Biochemist: The target is a sugar ABC transporter substrate-binding protein from Eggerthellaceae, possibly one domain of it: MLSEWTLIDEVAAGTPTPGGGAAAAYVGALGSALNSMVGNLTVGKKSYVDVEDQVKECLSQLQRVREELLALSKKDSEAFAPLAACYKMPRATEEEKAQRTKAMQKALIDAIEVPLSIMKACARVIDLSDFMAHNGSKMALSDVATGVSFAKGALKGAALNIFVNAKMLEDRKLAKRYTDETECLIIEWGKRADDIYVFVLEGLR

The starting binder is a nanobody, numbered sequentially rather than by an antibody scheme: EVQLVESGGGVVQPGGSLRLSCVASRIDLEFRIMAWYRQTPGNQRDWLATILIFETKFYADSVKGRFTVSRDNAKNTVYLQMNSLRPEDTALYYCRDSNGNYWGQGTLVTVSS

A model of the two together, with the target as the first chain:
């Protein structure tokens, strides 16, 4: 059984993890993999000799961000357990309530930071896709557009738990900082992904 | 039509630093993949660094950790910050618009003890 099929079944199950963040990270990793395929189809081709070293550097960075996204998929699932445990903590006394609140606020920050890292890694995939769209093998450019569409979807999917968890933060300045950064990432990198997609699509028409 | 003009070359001692500039006209660098190359007499141009449209930068192994590429879109300019310079960095340095395959005329860097 392939491990990616196991992840899909686990996401589909009636369990709280792996969830949308873990799935988003995996989809972002597929976006990186598609761009890597294009780069690997470009290296060694005579007509691309002038960009070959740059394509190899792009492939190296695609590999690193793919590995990062796969690790983040696991970390997203792992961040759920401490948060879930906080809901079961005793709250009968003021001391118990204070300990529960402190544990919950820490768990919320951790549960926000992972999907934020997923979003930033997806943004790096989109930036690398721009290079591949202009310098990769023309015969495979549709896979660049497919990959950038995946990275955009993954970025937006990862964002949702940031908004959910930021509502529960007591530090409202920190919550606003998280939600403002998240909104900026969605808008900026959504536009960049769309521009790359249109560039490739116009060349196919 | 498109013009790329490098500047900031000069003579520097080993271990020194220089910042090269590449100013563009008739293209908007904001939407261009820009690169730096260098060339010694009798040799092909060597790729050094590439800066993508936004945040991503690539470096050749020979300059990683010593050179930094950056851009200022408001000035339509790309920079190459060169630190810890060595005699083997002596070359004519070029910027390139990778999208349109345009090259500048180059700026000379000499690193001599």
């Amino acid at each position: 059984m392939l491990s990616e099929w196991t992840l899909i079944d686990e996401v589909a199950a009636g369990t709280p993890t792996p969830g949308g963040g873990a799935a988003a990270a995996y989809v972002g990793a597929l976006g990186s993999a598609l761009n890597s395929m294009v780069g690997n189809l470009t290296v060694g081709k005579k007509s691309y000799v002038d960009v070959e070293d740059q394509v190899k550097e792009c492939l190296s960075q695609l590999q690193r961000v793919r590995e990062e996204l796969l690790a983040l998929s696991k970390k997203d699932s792992e961040a759920f357990a401490p948060l879930a445990a906080c809901y079961k903590m005793p709250r009968a006394t003021e001391e118990e309530k204070a300990q529960r609140t402190k544990a919950m606020q820490k768990a919320l920050i951790d549960a926000i930071e992972v999907p934020l890292s997923i979003m930033k890694a997806c943004a790096r995939v989109i930036d690398l896709s721009d290079f591949m769209a202009h310098n990769g093998s023309k015969m495979a450019l549709s896979d660049v557009a497919t990959g950038v569409s995946f990275a955009k979807g993954a970025l937006k999917g990862a964002a949702l738990n940031i908004f959910v968890n930021a509502k529960m933060l007591e530090d409202r300045k920190l919550a606003k900082r998280y939600t403002d950064e998240t909104e900026c990432l969605i808008i900026e990198w959504g536009k960049r992904a769309d521009d790359i997609y249109v560039f490739v699509l116009e060349g196919l028409r | 039509e498109v013009q790329l003009v490098e500047s900031g070359g000069g003579v520097v001692q080993p271990g020194g630093s220089l910042r090269l500039s590449c100013v563009a006209s008739r293209i908007d660098l904001e939407f261009r993949i820009m690169a730096w190359y260098r060339q010694t007499p009798g040799n092909q141009r060597d790729w050094l660094a590439t800066i993508l449209i936004f945040e991503t930068k690539f470096y050749a192994d020979s300059v990683k950790g010593r050179f930094t590429v950056s851009r200022d879109n408001a000035k339509n300019t790309v920079y190459l910050q060169m630190n810890s310079l060595r005699p083997e960095d002596t070359a004519l340095y070029y910027c390139r618009d990778s999208n349109g395959n345009y090259w500048g005329q180059g700026t000379l860097v000499t690193v001599s003890s």

Where do they meet?

Structural biologist: On a helical face of the target. All structures and outcomes here are computed, with each swap judged by a model's assessment of the interface rather than by measurement.

In the binder's CDR2, F58 lies against target E57, C58, Q61, L128 and F131, while L52, F54 and T56 gather around target D127. From CDR1, I33 touches target F131. In the framework, W47 rests on target D53 and Q54, and K64 forms a salt bridge with target E57. Binder Y37 and T50 both hydrogen-bond to target Q54.

Biochemist: What happens with F58K/Y59V in CDR2?

Structural biologist: The modelled interface deteriorates sharply, and no reliable pose emerges. Binder Y59 only grazes target E57, whereas F58 covers the greasy L128 and F131. A charged lysine probably suits that patch poorly, though the swaps aren't separated.

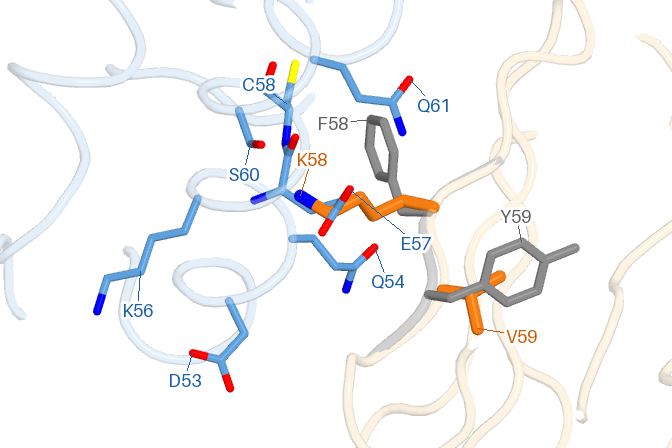
F58K/Y59V laid onto the earlier pose near target E57, C58 and Q61, with old side chains gray, new ones orange and target residues blue. These views use one predicted model apiece and draw its polar contacts as dashes; only those that persist from model to model count as bonds in the text.

Biochemist: And T56V/S98G, in CDR2 and CDR3?

Structural biologist: The modelled interface deteriorates. Binder T56 hydrogen-bonds to target D127 and packs against L128; valine lacks the hydroxyl and only brushes that area. Neither serine nor glycine at 98 makes steady contact, so the likelier cause is a bond lost without compensating packing.

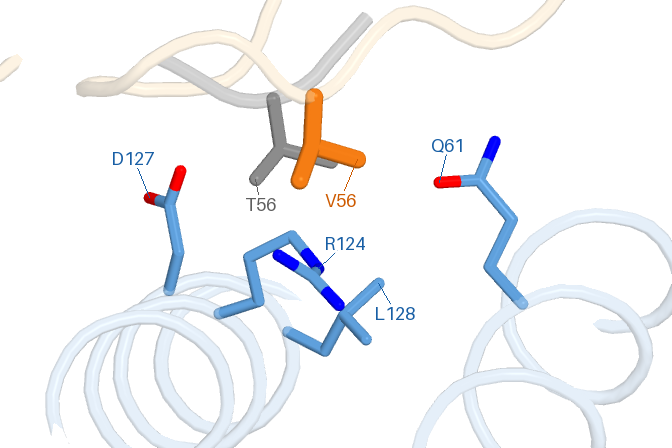
T56V beside target Q61, R124, D127 and L128.

Biochemist: How about E30R/F54L, in CDR1 and CDR2?

Structural biologist: This improves the modelled interface and becomes the current lead. Binder E30 has no stable contact, but R30 makes a backbone hydrogen bond with target R192. L54 keeps the phenylalanine's contacts with target D127 and W189, adds A123 and R124, and bonds to D127 through the backbone. Binder I53 now reaches target W189, while T56 trades its D127 bond for packing on Q61. Leucine may fit better than a flat ring, but either swap could be responsible.

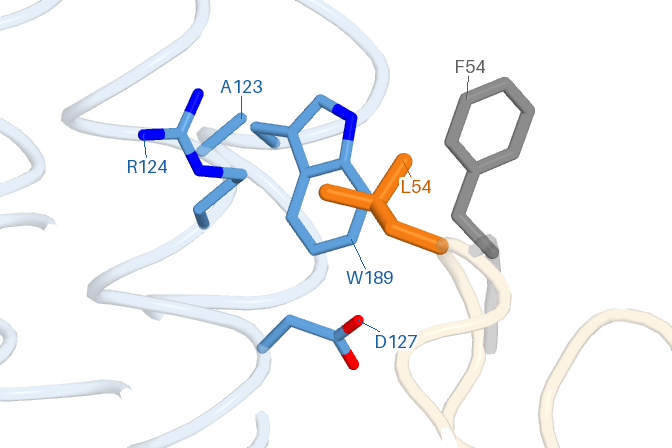
F54L, with the old binder laid onto the new pose, among target A123, R124, D127 and W189.

Biochemist: What does I33L/T50S do, in CDR1 and CDR2?

Structural biologist: It causes a large deterioration in the modelled interface. Leucine at 33 touches target D130 and F131 just as isoleucine does. Serine at 50, however, loses the hydrogen bond to target Q54. Threonine's methyl group may help hold its hydroxyl in position.

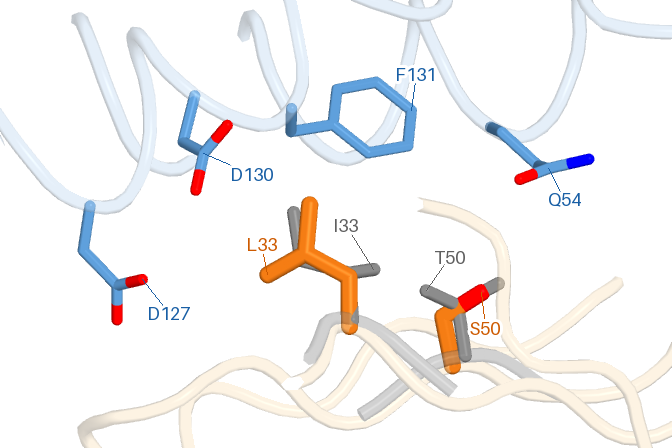
I33L/T50S near target Q54, D130 and F131.

Biochemist: Take I53Y/Y59R, both in CDR2.

Structural biologist: The modelled interface deteriorates. Y53 retains isoleucine's backbone bond to target D127 and its packing on W189 and R192, and adds a hydrogen bond to E188. Arginine at 59 loses tyrosine's faint touch on target E57. These contacts don't readily explain the decline.

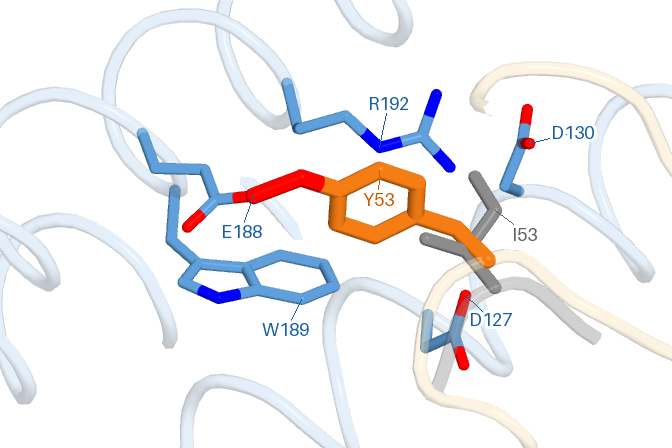
I53Y beside target D127, E188, W189 and R192.

Biochemist: What about T56S/F58Y?

Structural biologist: Here the modelled interface deteriorates severely, leaving no trustworthy pose. In the current lead, binder T56 leans on target Q61 and F58 on the L128 and F131 patch. Serine removes a methyl, and tyrosine adds a hydroxyl that may be hard to accommodate there.

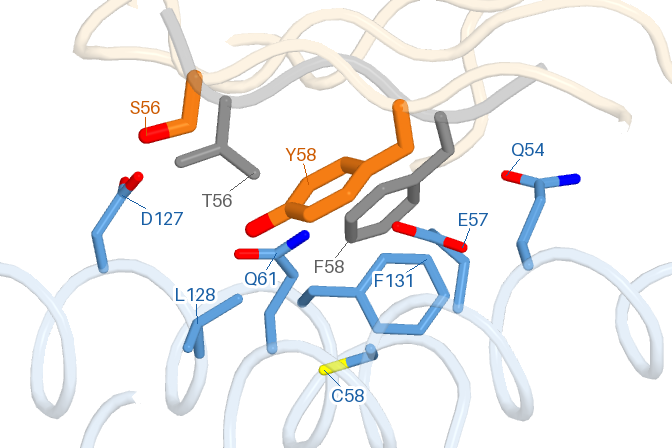
T56S/F58Y near target Q61, L128 and F131.

Biochemist: And T50L/F58Y?

Structural biologist: Again a steep deterioration of the modelled interface, with no dependable pose. Leucine cannot make binder T50's hydrogen bond to target Q54. Tyrosine at 58 is common to both candidates, which casts suspicion on it without isolating it.

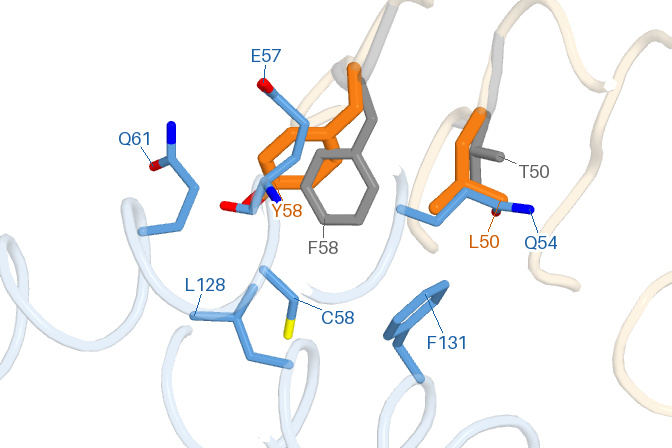
T50L/F58Y laid onto the earlier pose near target Q54, L128 and F131.

Biochemist: How does T56I/S98Q fare?

Structural biologist: The modelled interface improves, and both swaps enter the current lead. Where threonine packs on target Q61, I56 extends to R124, D127 and L128 as well, plausibly because it reaches farther than threonine or valine. In CDR3, S98 merely skims target H134, while the longer Q98 hydrogen-bonds to target Q54 and N135. Both gain contacts, so neither can take sole credit.

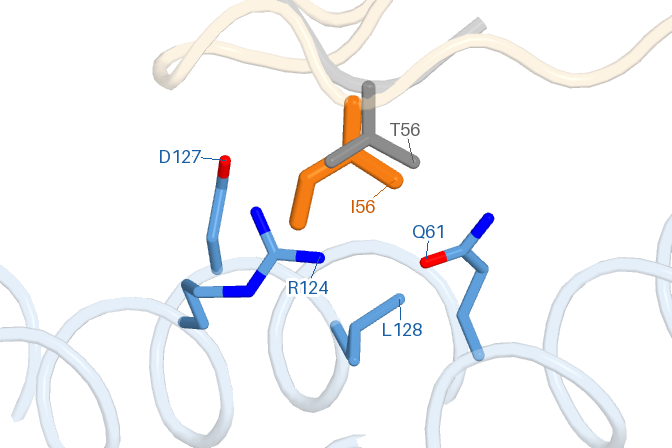
T56I among target Q61, R124, D127 and L128.

Biochemist: What comes of I53Y/F58L?

Structural biologist: A major deterioration in the modelled interface. Y53 again adds its bond to target E188, but L58 keeps only target E57 and C58, giving up Q61, L128 and F131. Leucine seems too small to span the patch. Binder D61 also ends up near target E57, an unfavorable pairing of negative charges.

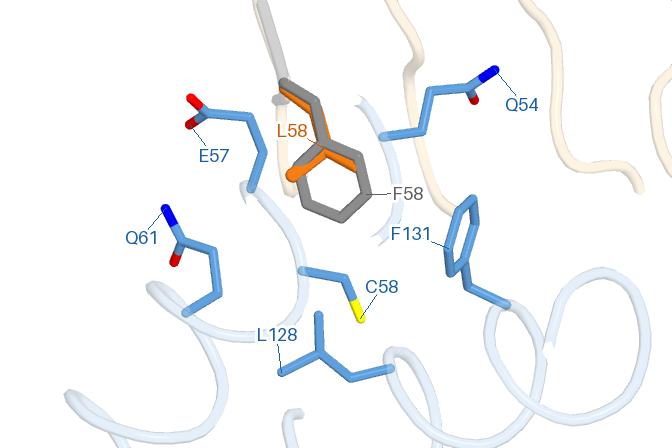
F58L near target E57, C58, Q61, L128 and F131.

Biochemist: Consider F58G/Y59W.

Structural biologist: The modelled interface deteriorates drastically, and the pose becomes uncertain. Glycine removes the ring that covers target L128 and F131. Tryptophan next door, where tyrosine hardly meets target E57, apparently cannot make up for it.

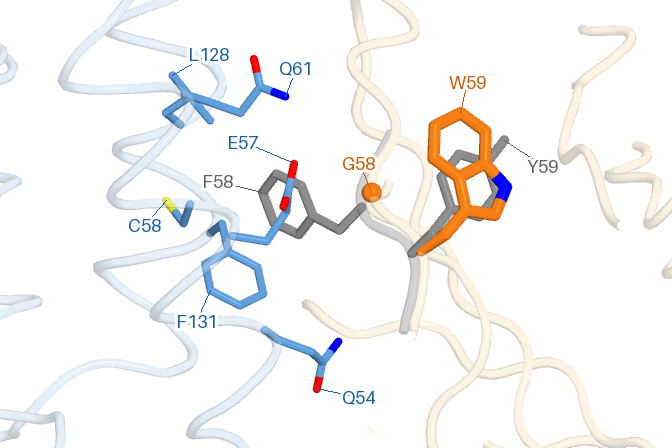
F58G/Y59W near target E57, Q61, L128 and F131.

Biochemist: And L52I/L54M, in CDR2?

Structural biologist: The modelled interface deteriorates greatly. I52 keeps leucine's contacts with target D127 and L128 and adds F131, while M54 matches those of L54. Elsewhere, binder I33 loses target D130, binder I53 loses target R192, and binder D61 approaches target E57. Altered side-chain shapes may shift the loop, but the size of the effect is hard to explain.

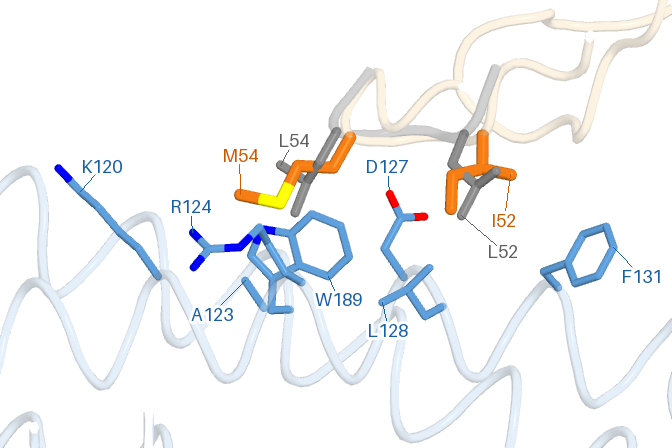
L52I/L54M near target A123, R124, D127, L128 and W189.

Biochemist: What about I56A/Y59K?

Structural biologist: With that pair, the modelled interface deteriorates. Alanine abandons isoleucine's packing on target R124, D127 and L128 and scarcely reaches Q61. Lysine at 59, like tyrosine, only brushes target E57. The lost bulk at 56 is the more likely cause.

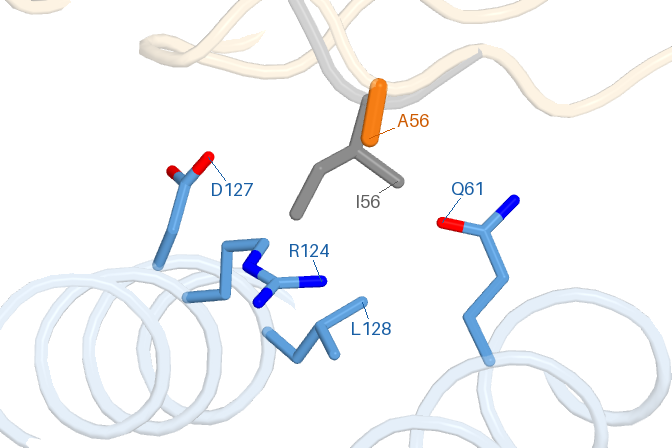
I56A beside target Q61, R124, D127 and L128.

Biochemist: How does F58L/Q98S turn out?

Structural biologist: It brings a sharp deterioration of the modelled interface. L58 again falls short of target Q61, L128 and F131, and serine at 98 forfeits glutamine's bonds to target Q54 and N135. Both shortened side chains may contribute.

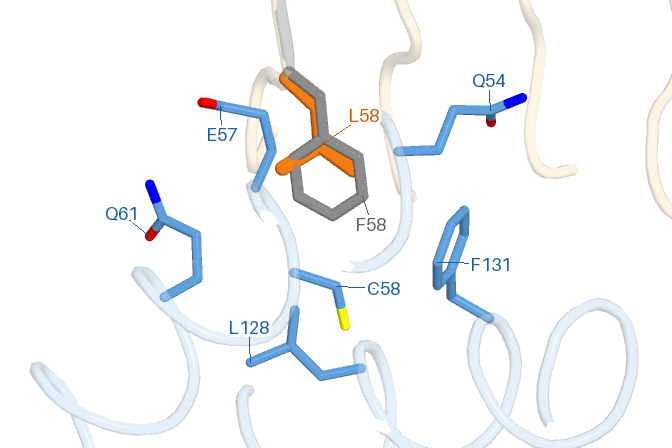
F58L with target Q54, E57, C58, Q61, L128 and F131.

Biochemist: And L54F/Q98S?

Structural biologist: Restoring those starting residues makes the modelled interface deteriorate heavily. F54 keeps target W189 and the backbone bond to D127 but loses A123 and R124. S98 has no steady contact, and binder I56 slips off target Q61. This supports keeping L54 and Q98, without saying which matters more.

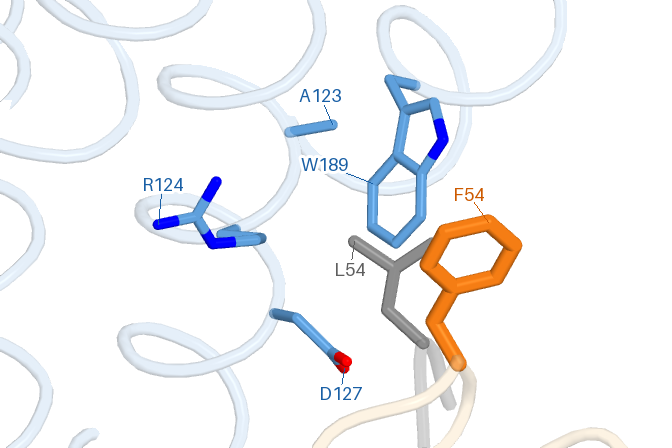
L54F among target A123, R124, D127 and W189.

Biochemist: What happens with K57T/F58L, in CDR2?

Structural biologist: The modelled interface deteriorates, though less than in the other F58L candidates. Lysine and threonine at 57 both barely meet target Q61, while L58 once more holds only target E57 and C58. That recurring loss points to the missing ring.

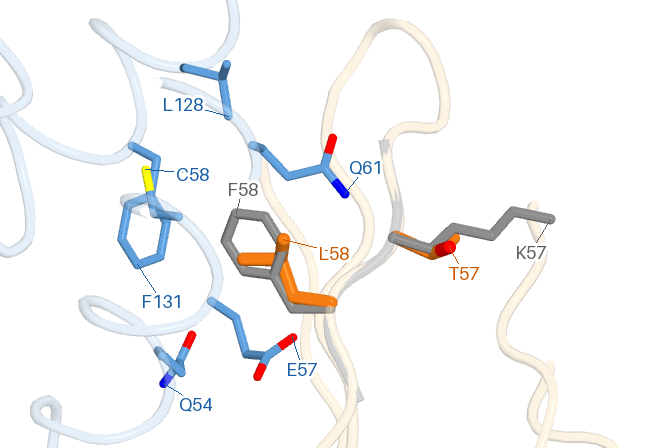
K57T/F58L near target E57, C58, Q61, L128 and F131.

Biochemist: Take L52K/F58N.

Structural biologist: The deterioration in the modelled interface is severe, and no convincing pose remains. Binder L52 and F58 both rest on target L128. Lysine could in principle pair with target D127, but polar replacements probably leave this hydrophobic surface poorly covered.

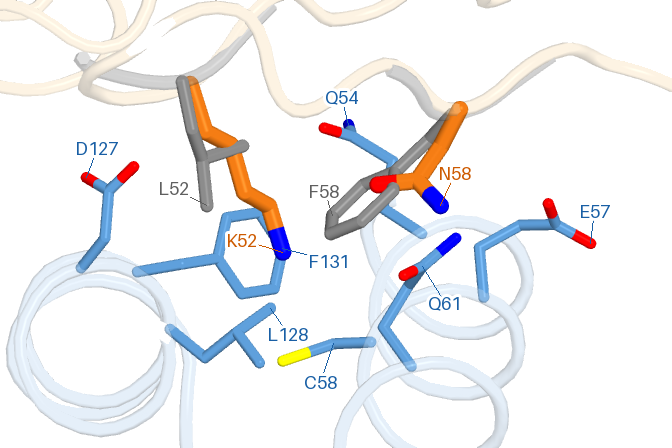
L52K/F58N laid onto the earlier pose near target D127, L128 and F131.

Biochemist: What about I53T/E55P, in CDR2?

Structural biologist: The modelled interface is essentially unchanged, so the current lead stays. T53 gives up isoleucine's packing on target W189 but gains hydrogen bonds to D127 and R192, perhaps an even trade. Proline at 55, like glutamate, just grazes target D127.

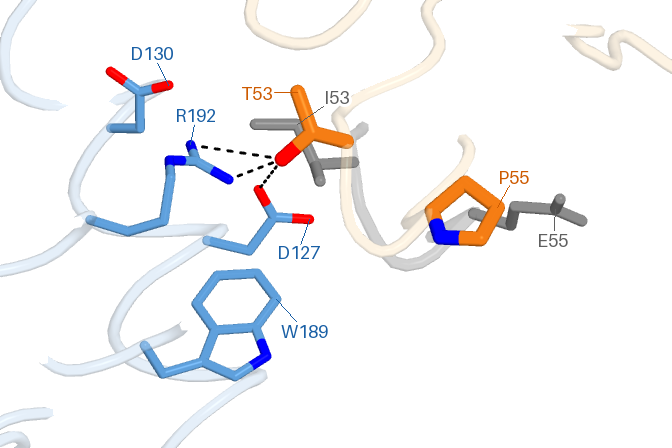
I53T/E55P near target D127, W189 and R192.

Biochemist: And F31P/I53V, in CDR1 and CDR2?

Structural biologist: The modelled interface improves, making this the current lead. Binder F31 packs on target R192, whereas proline only skirts it and D130. V53 preserves isoleucine's backbone bond to target D127 and its packing on W189 and R192. Binder N99 in CDR3 gains a hydrogen bond to target N135. Smaller side chains may let the binder settle differently, though the local contacts don't account for the gain.

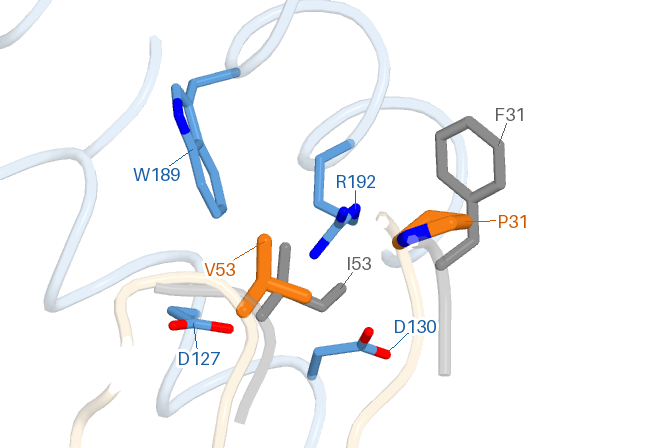
F31P/I53V near target D127, D130, W189 and R192.

Biochemist: Which design is best overall?

Structural biologist: That one, carrying E30R/F31P/I53V/F54L/T56I/S98Q. Its modelled interface is greatly improved over the start and is predicted with confidence. Its sequence is: EVQLVESGGGVVQPGGSLRLSCVASRIDLRPRIMAWYRQTPGNQRDWLATILVLEIKFYADSVKGRFTVSRDNAKNTVYLQMNSLRPEDTALYYCRDQNGNYWGQGTLVTVSS

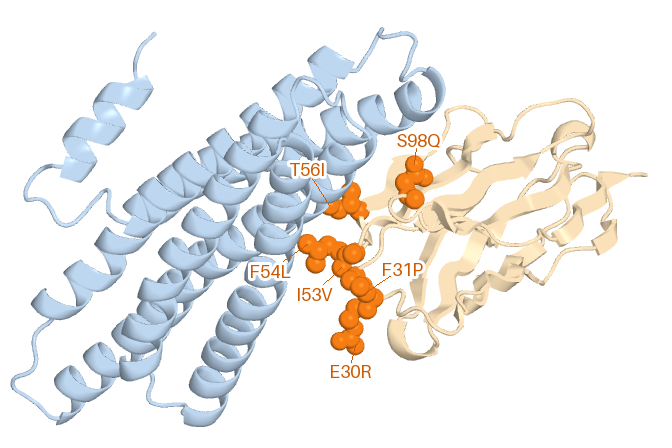
The final complex, with the target pale blue, the binder pale orange and side chains that differ from the start as orange spheres.

Biochemist: So what does this target want from a binder?

Structural biologist: The predictions favor a hydrophobic CDR2 surrounded by hydrogen bonds, bearing in mind that every swap comes paired with another. They favor phenylalanine at binder 58, spanning target Q61, L128 and F131, with leucines at 52 and 54 and isoleucine at 56 covering the helix around target D127. A compact residue such as valine suits binder 53, beside target W189 and R192.

Around that core, they favor keeping binder T50 and Y37 bonded to target Q54, along with the packing of I33 and W47 and the K64 salt bridge. In CDR3, they favor amide side chains, with Q98 and N99 reaching target N135 and N99 also engaging D130 and H134.

The predictions argue against replacing F58, even with tyrosine or leucine, against shrinking binder 56 or 98, and against losing T50's bond. Polar residues over target L128 also look unfavorable, as does bringing binder D61 close to target E57.